The target is a MerR family transcriptional regulator from Aeromonas, possibly a single domain of the protein.

Target sequence: MYIGEFARLAGSTPKAVRLYEQLGLLPEPRRRGKYRVYRAEDLEWVGFIREAQRLGCKLGELVPLLAGVTSLDHFPWQKVEQLIADKLAQIEAEVARLQRQHQGLSQCATLLAQHPCRYGAPARQSPDAQDHPAAADRGQKVA

Starting nanobody (VHH), numbered sequentially along the chain: QVQLQESGGGLVQPGGSLRLSCAASGTILSLFRTGWYRQAPGKERELVASIGDDGTPAYAESVEGRFTISRDNVKNTLYLQMNSLKPEDTAMYYCRDLFLGSWGQGTQVTVSS

Folding the sequences together gives this model.
Amino acid sequence: MYIGEFARLAGSTPKAVRLYEQLGLLPEPRRRGKYRVYRAEDLEWVGFIREAQRLGCKLGELVPLLAGVTSLDHFPWQKVEQLIADKLAQIEAEVARLQRQHQGLSQCATLLAQHPCRYGAPARQSPDAQDHPAAADRGQKVA
Amino acid sequence: QVQLQESGGGLVQPGGSLRLSCAASGTILSLFRTGWYRQAPGKERELVASIGDDGTPAYAESVEGRFTISRDNVKNTLYLQMNSLKPEDTAMYYCRDLFLGSWGQGTQVTVSS
């Protein structure tokens, strides 16, 4: 199949496929005349790269992993397992960070929703205003 | 463990229709781009339709307009509606993700008069 159909089926674009070829992430495709011709096996290469990027892997991480790999028979299973483990650790740390952020914002929302000034309660008087009321209250202090 | 079970194949006359199903367990089909492949005797496997995690379908030119891929996320099941079937659609059909998926046993579709 030609690059347009190939890219669509892989969930990618011709531009991305050409970039992957330039970076050495894909084996060199066969040609029919001037056009690149792709096989179903080649879809797995693009599929892996595309999904890895969607899940947070950068192309720079994938190039060292896939350099020199010419077929799925030579797929670097142990290196892929290590990359996945590293990404999971990174994701677990980010989830923990986001959970702390969520808890903090939730507490802020609760405090703001319960703040007396929001619901028309009298503003908290300054310490001076509470200790010495205005002139009317000065007469009451003679006590 | 991931298991994909294809079903719905059979013998049909040219111009007929079939609906293939792929029930998945041990995985969530919407996590990855998933598709239907087919392989006729003596030929290479080809991907005929795929559907992305966002539900966007794509089709090989040989089946566009005749086949419709869909996914039911509640039932975790992938479908392929095949209309206007032709003898050249005769093949073993497999569902598989495009991300390190394994091959199942498949379901046979035979189109003959």

All structures and effects on binding described here come from prediction, and none has been measured at the bench.

The first mutant, A58W in the binder's CDR2, is predicted to diminish binding sharply relative to the starting design, which remains the incumbent. A58 rests against target R8 and L9, whereas the tryptophan version cannot be placed reliably on the target. Alanine lets the binder lie close to this helix, and the likely problem is that an indole ring needs more room than the site offers.

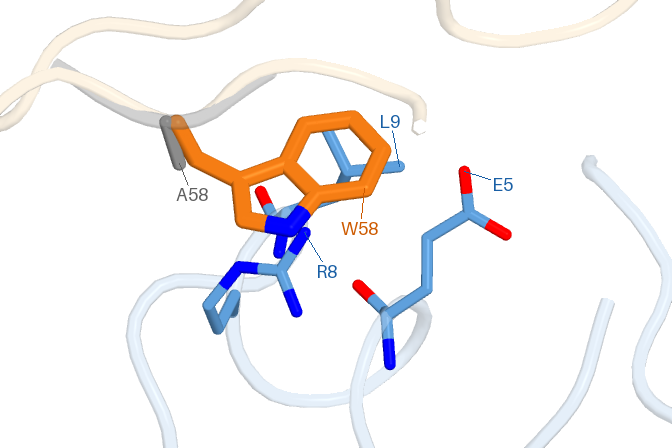
A58W beside target E5, R8 and L9, with the mutant laid onto the earlier pose (old side chain gray, new one orange, target residues blue). Here and below, any dashes link polar atoms that lie close in one sampled model; a bond that most other predictions lack is treated as absent in the text.

With F32Y in CDR1, the modelled interaction is essentially unchanged, so F32 stays. Phenylalanine lies against target E51, and tyrosine keeps that contact while also reaching L55. The site appears to accept the hydroxyl, but the extra reach brings no clear benefit.

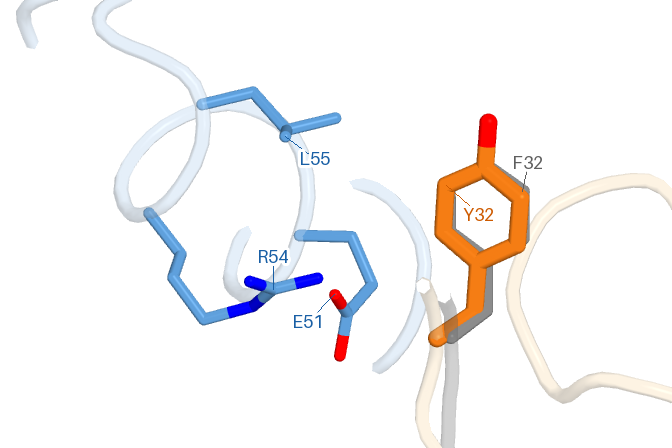
F32Y with target E51, R54 and L55.

S50L, in CDR2, is expected to reduce affinity severely and is dropped. The serine forms a hydrogen bond to the backbone of target L9, and with leucine in its place no dependable complex emerges. Leucine cannot make that side-chain bond and is also bulkier, so lost polarity, crowding or both could be responsible.

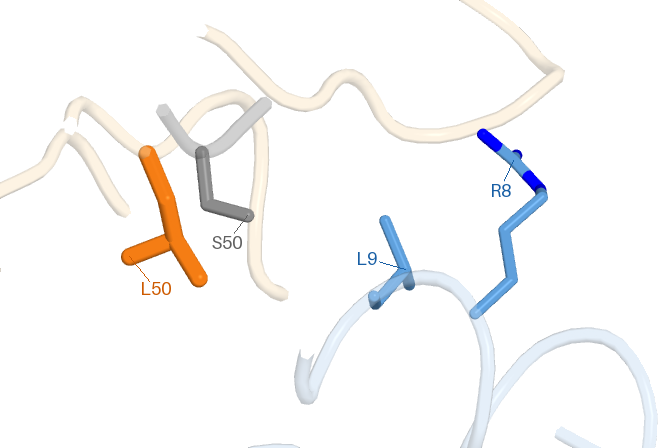
S50L next to target R8 and L9.

The CDR3 double mutant F99G/L100R makes the modelled interaction much weaker and is set aside. In the incumbent, F99 leans on target F48 and E51, while L100 meets the aromatic group of F48, F75 and W77. The mutant has no convincing bound arrangement. Glycine removes a side chain and arginine brings charge to a greasy surface, both plausible liabilities, though their effects cannot be separated here.

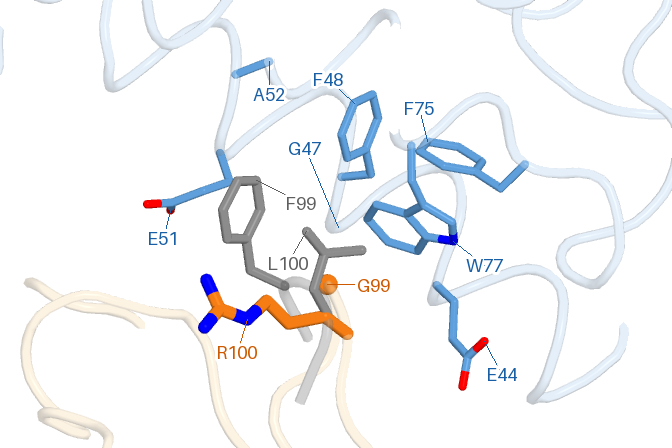
F99G/L100R among target E44, G47, F48, E51, A52, F75 and W77.

L100F alone is predicted to boost binding, and this mutant becomes the incumbent. Leucine contacted target F48, F75 and W77; phenylalanine keeps F48 but otherwise settles against E44 and W45. The flat ring probably fits this stretch of helix better than a branched side chain does, while preserving the hydrophobic character of the loop.

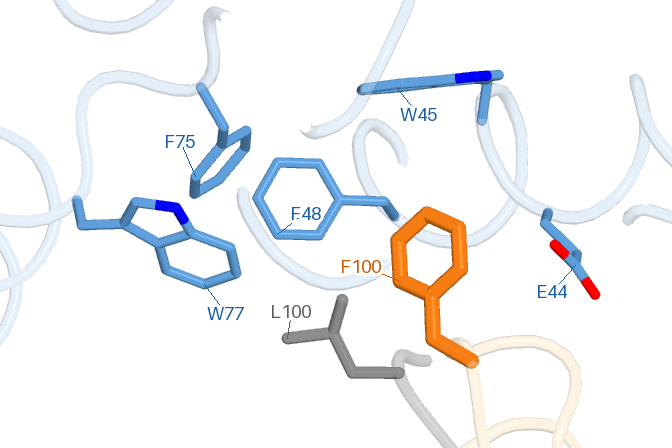
L100F with target E44, W45, F48, F75 and W77.

For R33S/S50L, which pairs a CDR1 mutation with the leucine in CDR2, the prediction is greatly diminished binding, and neither is kept. Binder R33 had lain across target A10 and G11, and S50 had bonded to the L9 backbone; now the binder's position is uncertain. Because S50L was already very damaging alone, this says little about serine at position 33.

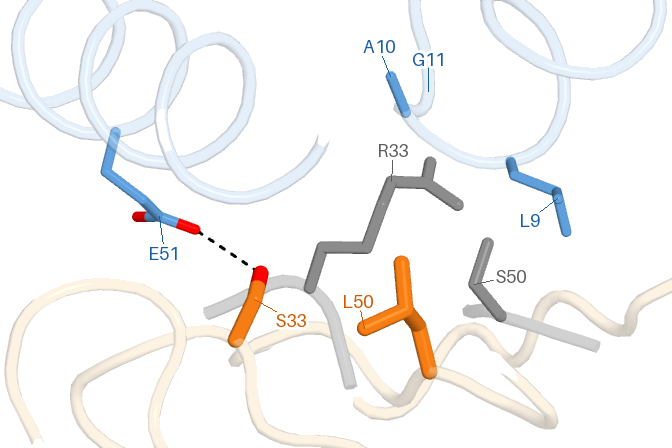
R33S/S50L near target L9, A10, G11 and E51.

L31N/L98D, spanning CDR1 and CDR3, is expected to reduce affinity drastically, so the incumbent holds. L31 makes a backbone hydrogen bond to target R54, and L98 touches A10. The mutant yields no trustworthy pose. Asparagine could in principle keep a backbone bond, which makes a charged aspartate against the nonpolar A10 the more natural suspect, but neither mutation is tested alone.

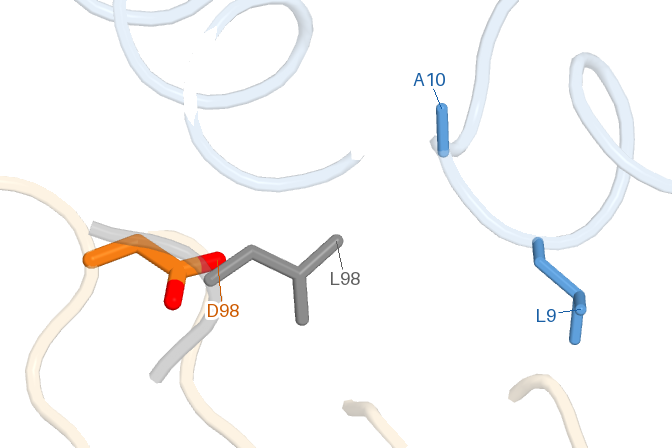
L98D beside target L9 and A10.

The modelled interaction gets far weaker with R33F, which is discarded. Arginine's contact with target A10 and G11 gives way to a complex that cannot be modelled with confidence. A long, flexible side chain may follow this turn in the target in a way that a rigid ring cannot. Its positive charge may also help near target E51, although the incumbent shows no salt bridge there.

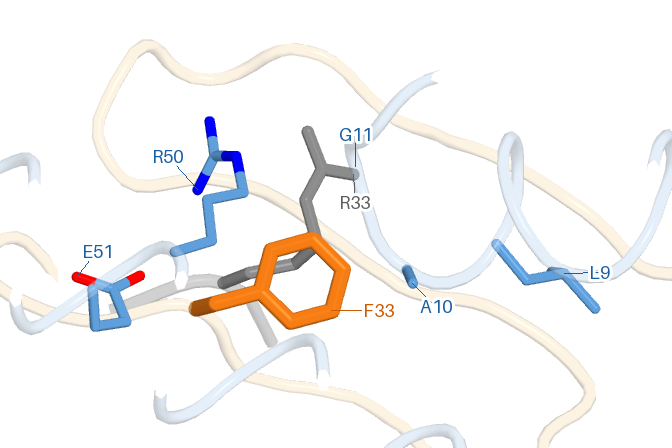
R33F with target L9, A10, G11, R50 and E51.

S50D/F99S is predicted to diminish binding heavily and is not carried forward. It alters both the serine bonded to the target L9 backbone and the ring lying on F48 and E51, and leaves no reliable binding mode. Aspartate, like leucine, is larger than serine and lacks its hydroxyl, while serine at 99 offers little surface for packing. Either mutation might account for the loss.

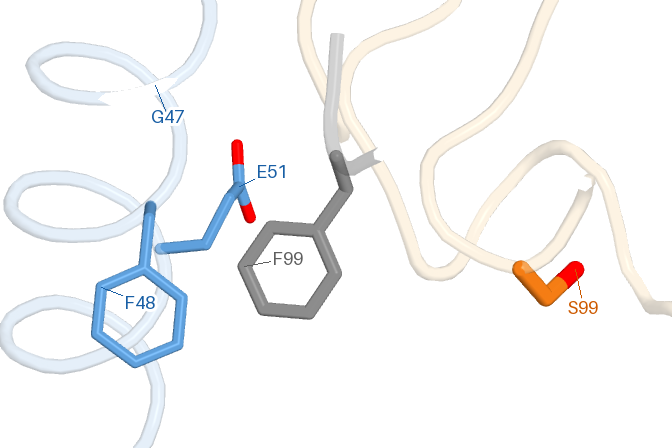
F99S by target G47, F48 and E51, with the mutant laid onto the earlier pose.

L31Q in CDR1 is expected to enhance affinity, and it joins L100F in the new incumbent. Position 31 makes the same backbone hydrogen bond to target R54 before and after, so the contacts do not explain the gain. A polar side chain may simply be more comfortable than leucine at this spot, but that is conjecture.

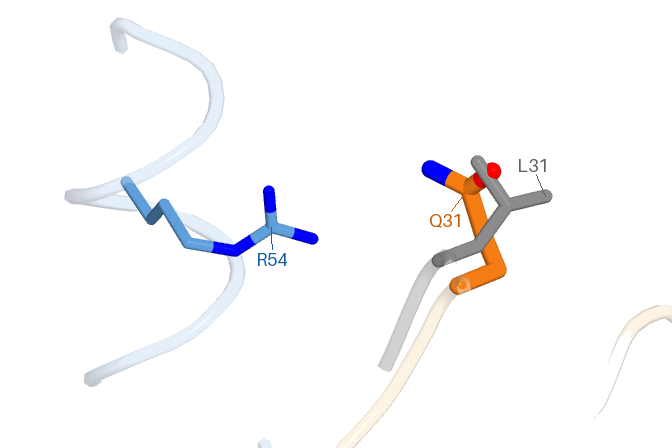
L31Q and target R54.

F100W leaves predicted binding about where it was, and phenylalanine is retained. In the current incumbent, F100 sits against target E44, W45 and L72. Tryptophan preserves these contacts, extends to F48 and F75, and forms a hydrogen bond with E44. There is evidently room in the model for a larger ring, yet a broader footprint does not translate into an advantage.

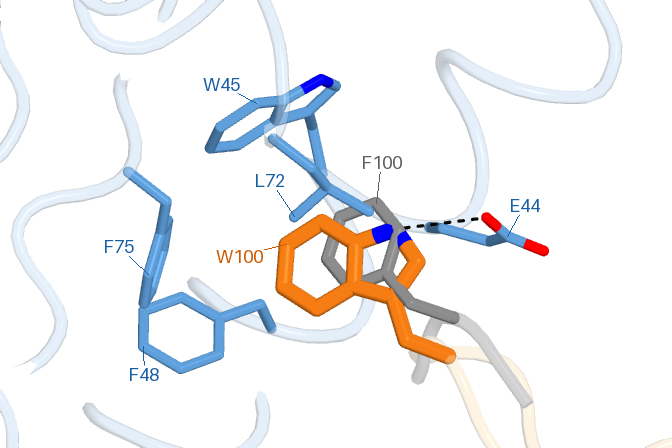
F100W surrounded by target E44, W45, F48, L72 and F75.

No appreciable change in affinity is expected from F32Y/D53H, and the incumbent stands. Y32 lies on target E51 just as F32 did. In CDR2, D53 forms a salt bridge with target R54 but also sits close to the like-charged E51; histidine stays against R54 and hydrogen-bonds to it instead. Giving up an attraction along with a repulsion may be a roughly even trade.

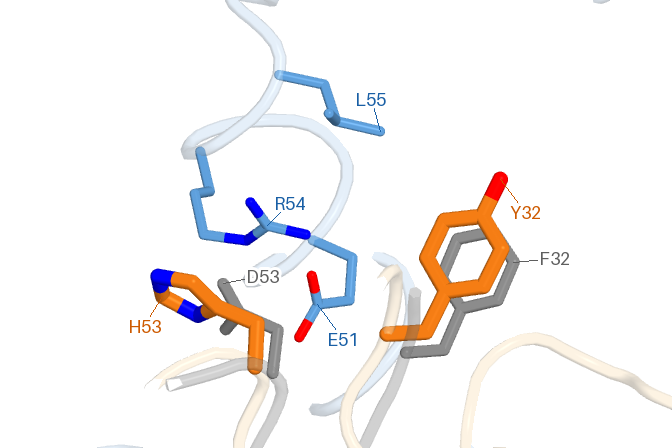
F32Y/D53H with target E51, R54 and L55.

With S30D/F100L, the modelled interaction gets weaker, and both mutations are rejected. Position 30 in CDR1 has no consistent contact with the target as either serine or aspartate. At 100, the ring's seat on target E44, W45 and L72 is replaced by a leucine that only grazes F48, L72 and W77. This agrees with the earlier preference for phenylalanine over leucine, though an indirect effect of S30D cannot be excluded.

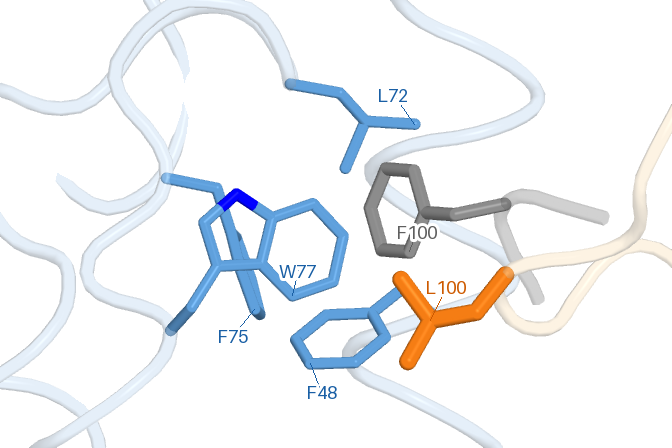
F100L near target F48, L72, F75 and W77, with the old binder laid onto the new pose.

Y59F/F100Y is predicted to diminish binding, leaving the incumbent in place. Position 59 in CDR2 only brushes target R8 and L9 with either ring. Y100, however, loses the hold F100 had on E44, W45 and L72 and finds no stable substitute. Binder D53 also ceases to sit near target E51, which suggests a shift in pose. Since tryptophan is tolerated at 100, size alone is an unlikely cause; the tyrosine hydroxyl may be poorly placed, but Y59F could contribute too.

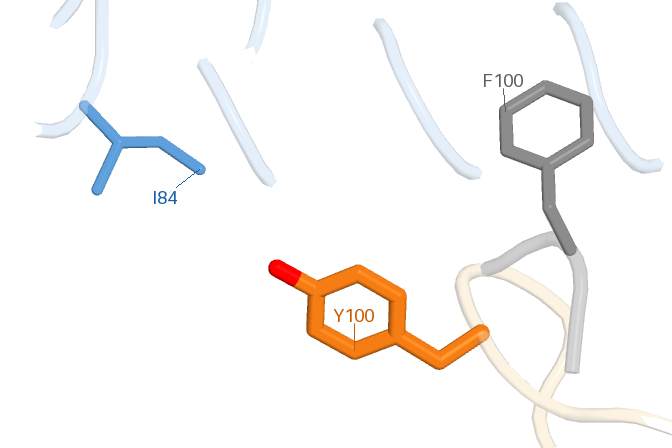
F100Y and target I84, with the old binder laid onto the new pose.

D53H/F99M is expected to enhance affinity and takes over as the incumbent. H53 still lies against target R54, without aspartate's salt bridge or its like-charge encounter with E51. M99 keeps phenylalanine's contacts with F48 and E51 but not G47, and neighbouring F100 gains a backbone hydrogen bond to target E44. Flexible methionine may let CDR3 settle more snugly. D53H was neutral alongside F32Y, which hints at a role for F99M, but no single mutant establishes it.

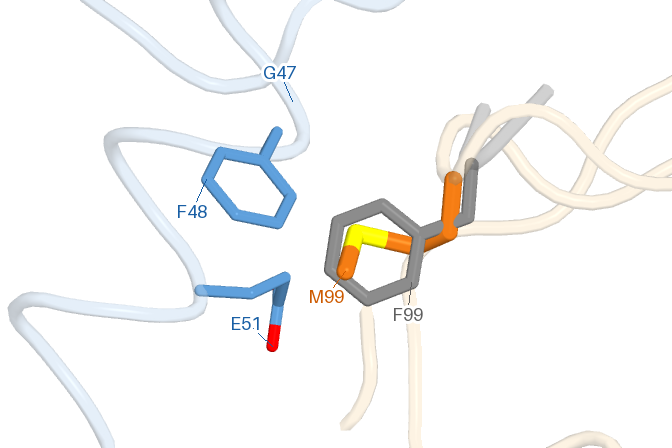
F99M with target G47, F48 and E51.

The best design overall carries L31Q/D53H/F99M/L100F. It is predicted to bind much more strongly than the starting nanobody, with moderate confidence in the modelled interface.

Final sequence: QVQLQESGGGLVQPGGSLRLSCAASGTILSQFRTGWYRQAPGKERELVASIGHDGTPAYAESVEGRFTISRDNVKNTLYLQMNSLKPEDTAMYYCRDLMFGSWGQGTQVTVSS

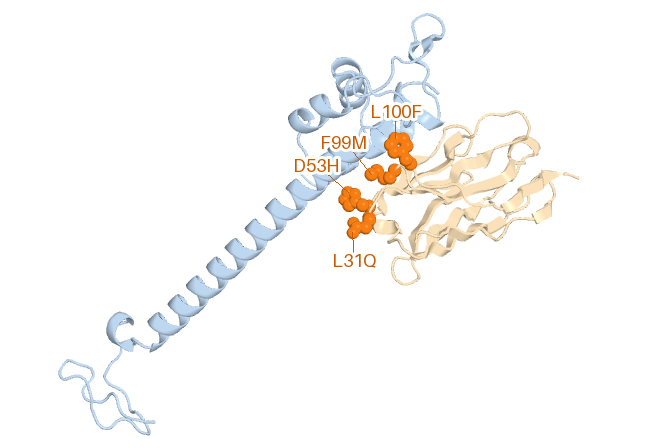
The whole final complex, with the target pale blue, the binder pale orange and side chains that differ from the start shown as orange spheres.

Against this target, the predictions favor a hydrophobic CDR3 on the helix bearing E44, W45 and F48. Binder position 100 does best with phenylalanine or tryptophan, and position 99 is served by a sizeable nonpolar residue, methionine or phenylalanine. In the final model, binder Y37 and R96 also engage target E44 through a hydrogen bond and a salt bridge, and L47 rests on target L9 and L43, though none of these binder positions is varied.

Around target R8 to G11, the predictions favor keeping a small A58, the hydroxyl of S50 and the long side chain of R33. The side facing target E51 and R54 is more permissive: binder position 32 accepts phenylalanine or tyrosine, 53 accepts aspartate or histidine, and 31 prefers glutamine to leucine.

The clearest things to avoid are tryptophan at 58, leucine at 50 and phenylalanine at 33, each of which severely weakens predicted binding alone. Tiny residues at 99, aspartate at 50 or 98, and arginine or tyrosine at 100 also look unfavorable, although that evidence comes only from double mutants.